# Substitutions in an antibody Fv against a DUF6877 domain

The starting design was an antibody Fv modelled against a DUF6877 domain-containing protein from Bacillales. Its heavy chain made nearly all the contacts, with CDR-H3 lying across the target's helices and CDR-H1 and CDR-H2 meeting its loops.

Target sequence, possibly one domain of the protein: MTKQQVDQAISELISEYVFPFEALVDVHTRLLGCTGVHYAAQQLRYLQNLVNAGMAKKRGETIES

Starting design: VH: QVQLVQSGAEVKKPGSSVKVSCKASGGSSDDNIYSWVRQAPGQGLEWMGWIEDAFDTENYAQKFQGRVIITADESSNTAYMELNSLKSEDTAVYYCAKVKFEFTISGPPTLYAVLDIWGQGTMVTVSS VL: DIVLTQTPLSLPVSLGDQASISCRSSQSIRLRSGLNFLHWYLQKPGQSPKLLIYKVSNRASGVPDRFSGSGSGTDFTLKISRVEAEDLGVYFCSQTSLSLRFTFGAGTKLELK

Folding the sequences together gives this model.
Amino acid sequence: MTKQQVDQAISELISEYVFPFEALVDVHTRLLGCTGVHYAAQQLRYLQNLVNAGMAKKRGETIES
Amino acid sequence: QVQLVQSGAEVKKPGSSVKVSCKASGGSSDDNIYSWVRQAPGQGLEWMGWIEDAFDTENYAQKFQGRVIITADESSNTAYMELNSLKSEDTAVYYCAKVKFEFTISGPPTLYAVLDIWGQGTMVTVSS
Amino acid sequence: DIVLTQTPLSLPVSLGDQASISCRSSQSIRLRSGLNFLHWYLQKPGQSPKLLIYKVSNRASGVPDRFSGSGSGTDFTLKISRVEAEDLGVYFCSQTSLSLRFTFGAGTKLELK
């Protein structure tokens, strides 16, 4: 994947799920000084792992009364 | 438009506790972070802490660690701030505010947060 | 620990004057990206604070273009090109850390001469 494709995938994932704020801080901090596509792909994988582990909430989930 | 409505003014004795409520209305949101800020008479703003409603995680300013308890009830869209062992120096207006943050990775990665929407404030007076 | 020092603490003006308020950080808050998480709030008499400027120079919704912000690193400035009566109140600079911790300057009271 290109850097642009990885960045787009990260953006789409964050638009679909609410992540803990600390997770977003971690991703931001890791990306702040890093320009490589490999490192960006690691951040995408990190966020996907949080979703798979049930540590993120899908946006707009239905509320039961 | 989201609005934050706080509980009414309180008069307390030293050594007691106060619990201020902050109810959000006028919209829905998937990610709510409520922050508490106080302002002593004639003085500036002092950040106390925040809570991330969706995950029940909180963060406190070091000055208030051990005395403040910030909680939220997601079902009622209400946040609470409890301050224990009150002293006369705790006399202040207590504000809740909703944090707005934005995270982008386009170009340089950006994560910033501001106190966007503020409640009307709750005066807490601590006197003997 | 970041300390924000505002000057002046009191700024008497006549309506129509240009006003300038300084905020100095005890250490640089510029990130490697060049960004500075420095914001300005206005508290009008009897009201809650309201966001005025975020990220140094971006005006919040509904804020007139007579307000401008500038600066980087340690030195930041808020300018009002032509003061109106609705601009009176206390201006606070604020810094947000990467861990969502907020700090405020002591405030600058903009008041009539």

Residues are numbered sequentially along each chain, not by an antibody scheme. All structures were computed, and every outcome is a prediction from the modelled interface, not a measurement. Each design was built on and compared with the best so far, called the reference.

## Methionine in place of heavy-chain Glu52, tyrosine in place of light-chain Arg32

Glu52 in CDR-H2 lay against target Pro20 and Phe21 and hydrogen-bonded to the Phe21 backbone. Arg32 in CDR-L1 had no lasting contact. Predicted binding was about unchanged.

Met52 kept only Pro20, and Tyr32 grazed target Leu32. Heavy-chain Trp50 replaced Leu111 against Phe21, perhaps offsetting the lost hydrogen bond.

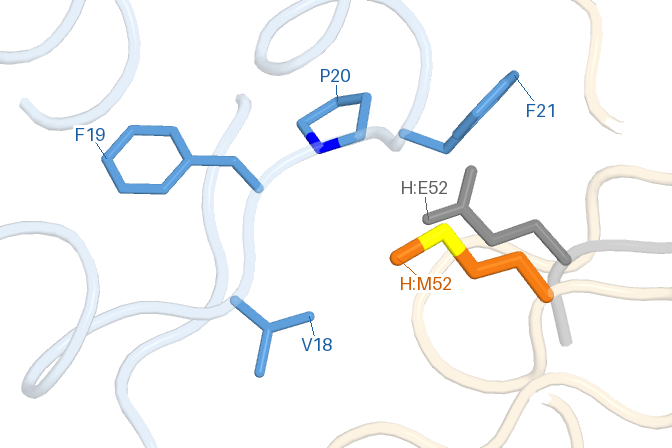
Methionine in place of heavy-chain Glu52 beside target Val18 to Phe21, with the old side chain gray, the new one orange and target residues blue. Only one of the repeated predictions is pictured each time, with dashes for its possible hydrogen bonds; the discussion ignores those that don't recur across predictions.

## Valine in place of heavy-chain Ile105, glutamate in place of heavy-chain Thr110

Within CDR-H3, Ile105 rested on target Asp7, Ile10 and Leu31, while Thr110 only brushed target His28. The model rated this design about as likely to bind as the reference.

Both new residues kept those contacts. Valine, shorter but also branched and nonpolar, apparently served the same purpose as isoleucine.

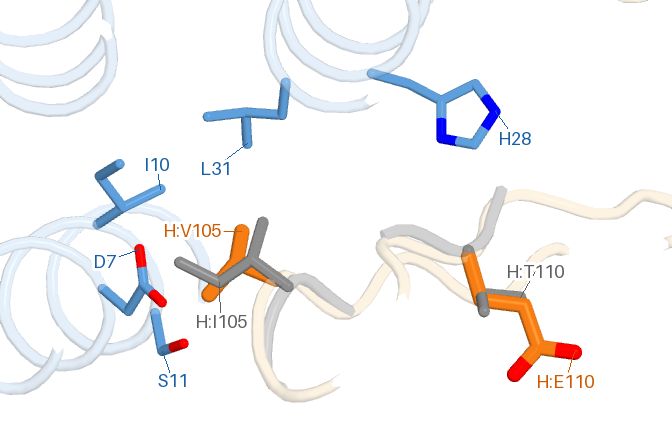
Valine and glutamate in place of heavy-chain Ile105 and Thr110, with target Asp7, Ile10, His28 and Leu31.

## Leucine in place of heavy-chain Phe101, methionine in place of light-chain Leu100

Phe101 in CDR-H3 covered target Phe21 and Leu24, and Leu100 in CDR-L3 also met Phe21. The pair made no appreciable difference to predicted binding.

The replacements reached the same partners, suggesting that this hydrophobic patch did not require a ring at heavy-chain position 101.

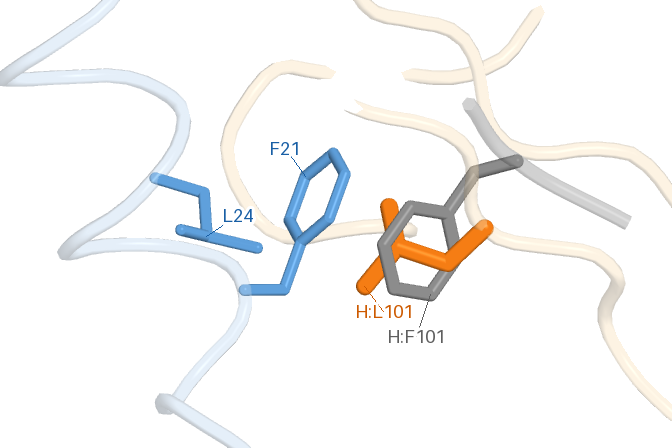
Leucine in place of heavy-chain Phe101, with target Phe21 and Leu24.

## Valine in place of heavy-chain Asp31, methionine in place of heavy-chain Phe55

Asp31 in CDR-H1 touched target Val18 and formed a salt bridge with Arg59. Phe55 in CDR-H2 spanned target Val18, Phe19, Pro20 and Lys57. This design was predicted to bind worse.

Val31 made no stable contact, and Met55 retained only Val18 and Lys57. The pose shifted, bringing the light chain onto target His28 and Thr29 but breaking heavy-chain Glu52's hydrogen bond. Losing the charge, the broad ring or both probably loosened the hold on the loops.

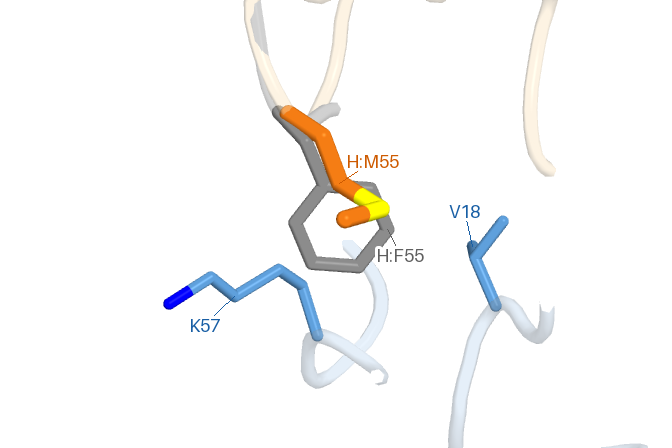
Methionine in place of heavy-chain Phe55, with target Val18 and Lys57 and the old binder laid onto the new pose.

## Leucine in place of heavy-chain Ile33, glutamate in place of heavy-chain Ala54

Ile33 in CDR-H1 leaned on target Phe21, and the backbone of Ala54 in CDR-H2 hydrogen-bonded to target Lys57. Together, the substitutions were predicted to destabilize the complex.

In the altered pose, Leu33 missed Phe21 and Glu54 merely skimmed target Lys58 and Gly60. Heavy-chain Asp30 also left target Arg59 and Gly60. Leucine's different branching or glutamate's greater bulk may have spoiled the fit.

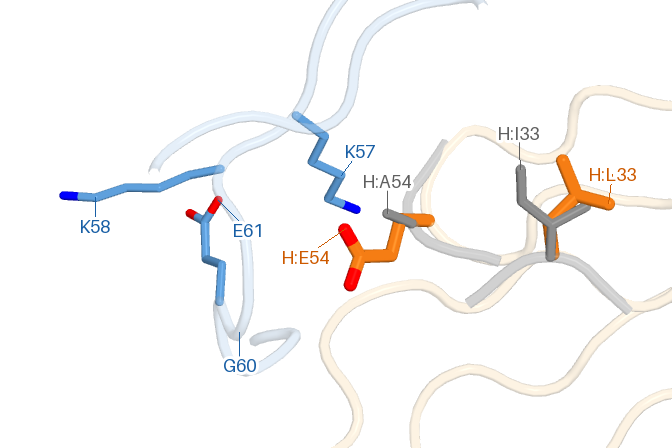
Glutamate and leucine in place of heavy-chain Ala54 and Ile33, with target Lys57, Lys58, Gly60 and Glu61 and the old binder laid onto the new pose.

## Serine in place of heavy-chain Asp30 and Ile33

Asp30 in CDR-H1 sat against target Arg59 and hydrogen-bonded to the Gly60 backbone, while Ile33 contacted target Phe21. By the model, the design was less likely to bind.

Neither serine held a contact, plausibly because both were too short. The binder moved, and heavy-chain Asp31 lost its salt bridge.

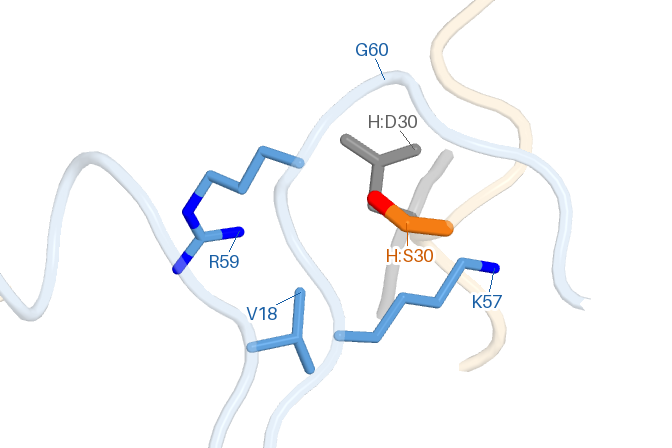
Serine in place of heavy-chain Asp30, with target Val18, Lys57, Arg59 and Gly60.

## Alanine in place of heavy-chain Ile33, proline in place of heavy-chain Leu111

Both original residues touched target Phe21, and Leu111 in CDR-H3 also reached Val25 and His28. The changes were predicted to impair binding.

The model could not place this binder reliably, so its contacts were unknown. Reduced hydrophobic cover around Phe21 was one possible cause, and proline's constraint on the loop another.

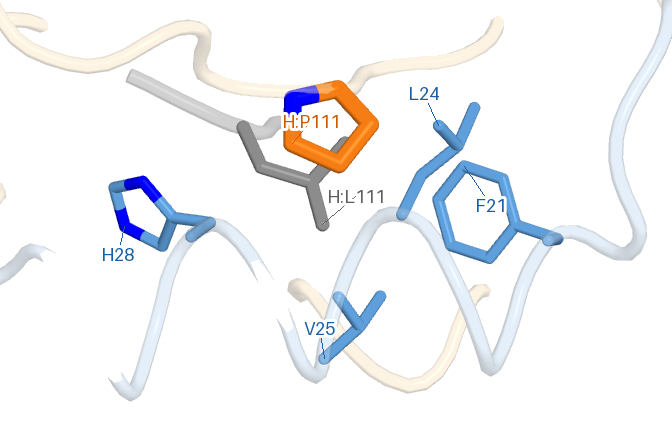
Proline in place of heavy-chain Leu111, with target Phe21, Leu24, Val25 and His28.

## Glycine in place of heavy-chain Leu111, tyrosine in place of light-chain Leu100

Leu111 lay along target Phe21, Val25 and His28, with Leu100 adjoining Phe21. Worse binding was predicted for this combination.

The pose changed, leaving Gly111 with only a backbone hydrogen bond to His28. Tyr100 reached Phe21 and Val25, but seemingly could not make up for the missing heavy-chain leucine.

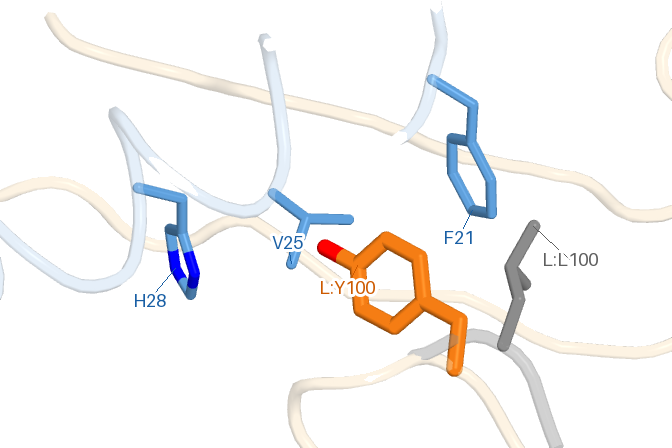
Tyrosine in place of light-chain Leu100, with target Phe21, Val25 and His28.

## Glutamine in place of heavy-chain Glu52, tyrosine in place of heavy-chain Phe55

Glu52 bonded to the target Phe21 backbone, and Phe55 covered target Val18 to Pro20 and Lys57. Predicted binding stayed roughly level.

Gln52 hydrogen-bonded to the backbone of both Phe19 and Phe21. Tyr55 kept the ring's packing and added bonds to the Val18 and Lys57 backbone. Heavy-chain Asp31 lost its salt bridge, however, which may have cancelled any gain.

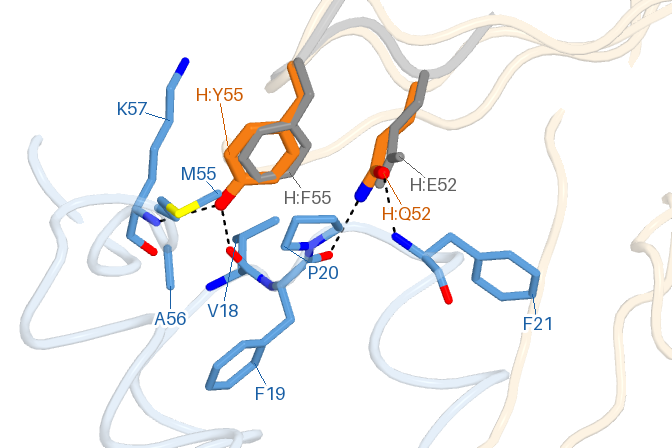
Glutamine and tyrosine in place of heavy-chain Glu52 and Phe55, with target Val18 to Phe21 and Met55 to Lys57.

## Aspartate in place of light-chain Arg32, arginine in place of light-chain Leu100

Arg32 had no persistent partner, and Leu100 touched target Phe21. The design was neither clearly more nor less likely to bind, by the model.

Asp32 stayed clear of the target. Arg100 kept Phe21 and formed a salt bridge with target Glu22, while heavy-chain Pro109 lost target Leu32. Salt bridges often yield little because both charges must shed water, which may have applied here.

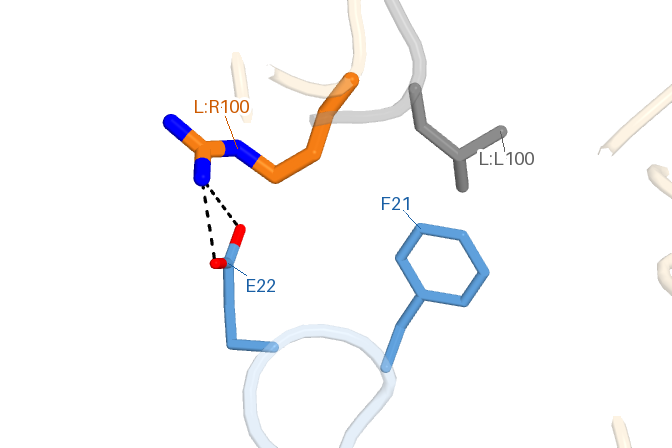
Arginine in place of light-chain Leu100, with target Phe21 and Glu22.

## Tyrosine in place of heavy-chain Phe101, valine in place of heavy-chain Pro109

Phe101 contacted target Phe21 and Leu24. Pro109 in CDR-H3 rested on target Leu31 and Leu32, its backbone hydrogen-bonded to His28. The substitutions were predicted to improve binding, and both entered the reference.

Tyr101 kept the same partners. Val109 gave up the hydrogen bond but nestled against His28 as well as both leucines. Better nonpolar packing was a plausible reason, though the tyrosine could also have contributed.

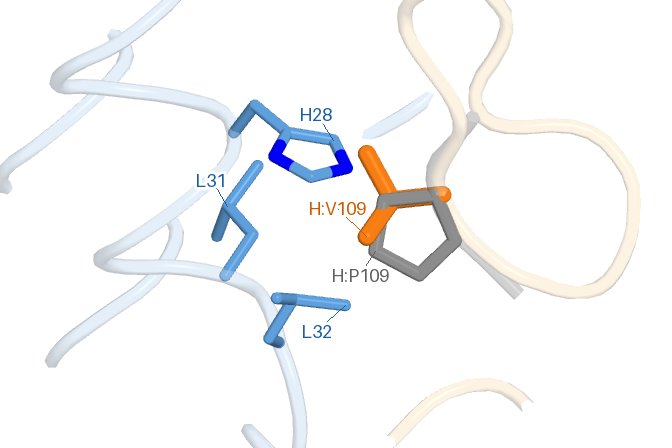
Valine in place of heavy-chain Pro109, with target His28, Leu31 and Leu32.

## Asparagine in place of heavy-chain Asp30, glutamine in place of heavy-chain Glu52

Asp30 touched target Arg59 and bonded to the Gly60 backbone, while Glu52 engaged target Pro20 and Phe21. The model predicted a more stable complex, and this design became the reference.

Asn30 hydrogen-bonded to the target Lys58 backbone and lay against Glu61. Gln52 again bonded to the Phe19 and Phe21 backbone. Amides both donate and accept hydrogen bonds, which probably suited these loops. Gln52 had brought no net gain alongside Tyr55, so its own share remained uncertain.

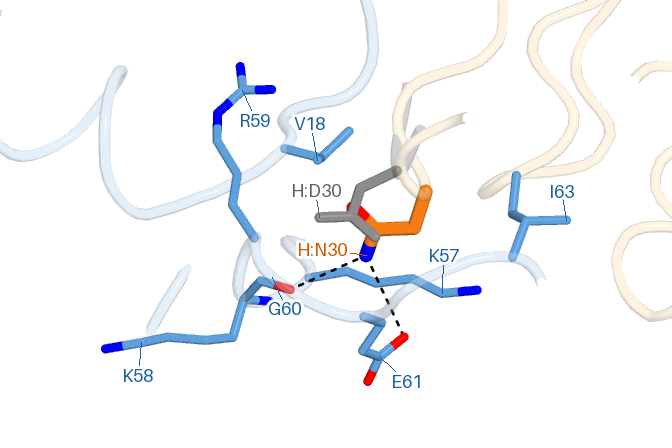
Asparagine in place of heavy-chain Asp30, with target Val18, Lys57 to Glu61 and Ile63.

## Glycine in place of heavy-chain Ser106, isoleucine in place of light-chain Val56

Neither Ser106 in CDR-H3 nor Val56 in CDR-L2 consistently touched the target. This design was predicted to bind better, so both substitutions were carried forward.

Gly106 just reached target Asp7, Ile56 remained out of contact, and heavy-chain Ile105 lost target Leu31. These contacts did not explain the gain.

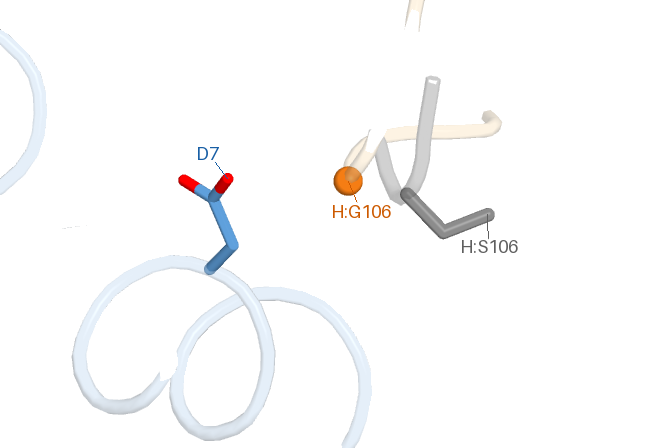
Glycine in place of heavy-chain Ser106, with target Asp7.

## Glutamine in place of heavy-chain Trp50, asparagine in place of heavy-chain Val109

Trp50 in CDR-H2 lightly touched target Glu22, and Val109 sat against target His28, Leu31 and Leu32. The model judged the result less likely to bind.

Gln50 had no lasting contact, and Asn109 only grazed valine's partners. A polar amide probably suited the leucines poorly, although removing the large tryptophan may also have mattered.

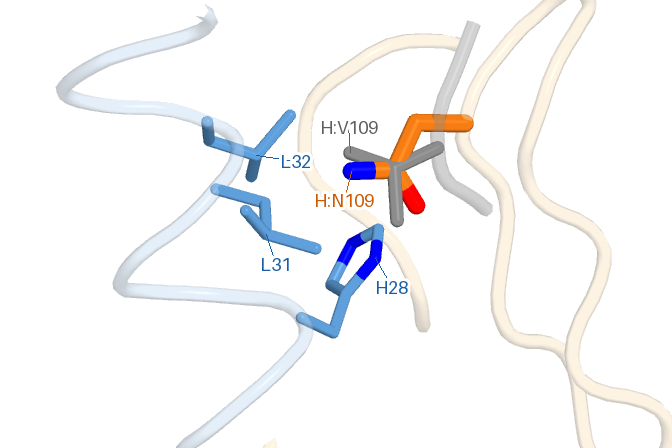
Asparagine in place of heavy-chain Val109, with target His28, Leu31 and Leu32.

## Arginine in place of heavy-chain Ile105, asparagine in place of heavy-chain Thr110

Ile105 contacted target Asp7 and Ile10, while Thr110 brushed target His28. The pair was predicted to impair binding.

Arg105 reached target Leu31 and formed a salt bridge with Asp7, but came close to the positive target Lys3. Asn110 still skimmed His28, and heavy-chain Val109 lost target Leu32. Repulsion and a charge beside nonpolar residues may have outweighed the bridge and new CDR-H1 backbone bonds to target Ile63.

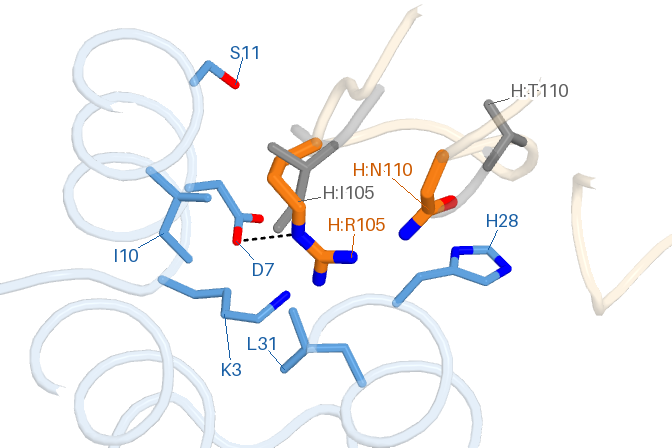
Arginine and asparagine in place of heavy-chain Ile105 and Thr110, with target Lys3, Asp7, Ile10, His28 and Leu31.

## The resulting design

The best design was the one that introduced heavy-chain Gly106 and light-chain Ile56, on top of heavy-chain Asn30, Gln52, Tyr101 and Val109. It was predicted to bind far better than the start, with a confidently modelled interface.

Final design: VH: QVQLVQSGAEVKKPGSSVKVSCKASGGSSNDNIYSWVRQAPGQGLEWMGWIQDAFDTENYAQKFQGRVIITADESSNTAYMELNSLKSEDTAVYYCAKVKYEFTIGGPVTLYAVLDIWGQGTMVTVSS VL: DIVLTQTPLSLPVSLGDQASISCRSSQSIRLRSGLNFLHWYLQKPGQSPKLLIYKISNRASGVPDRFSGSGSGTDFTLKISRVEAEDLGVYFCSQTSLSLRFTFGAGTKLELK

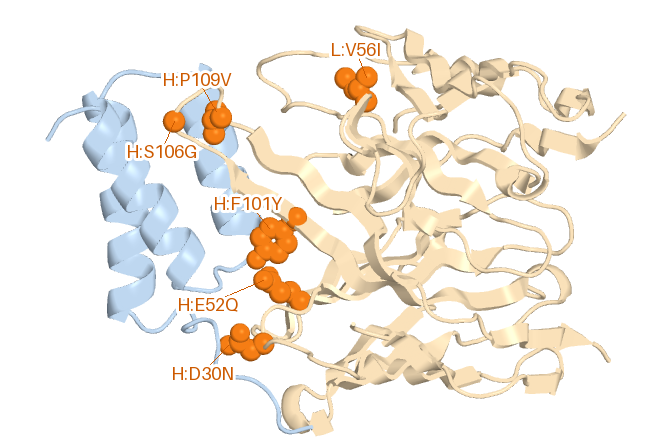
The whole final complex, with the target pale blue, the binder pale orange and side chains that differ from the start as orange spheres.

## What the predictions favored

On the target's helices, the predictions favored hydrophobic cover. Target Phe21 was surrounded by heavy-chain Ile33, Tyr101 and Leu111 and light-chain Leu100. Heavy-chain Phe103, never varied, lay on target Ile14, Val27 and His28. Branched nonpolar side chains suited heavy-chain position 105, against target Ile10, and position 109, against target Leu31 and Leu32.

On the loops, they favored backbone hydrogen bonds from amides at heavy-chain positions 30 and 52, a small residue at 54 and an aromatic ring at 55. Heavy-chain Asp31 and Glu74 supplied salt bridges to target Arg59 and Lys57.

The substitutions to avoid, by the model, were those that shrank or reshaped heavy-chain Ile33 or Leu111, removed Asp31's charge along with Phe55's ring, or put asparagine at 109 or arginine at 105. Because substitutions came in pairs, these preferences were inferences about individual positions.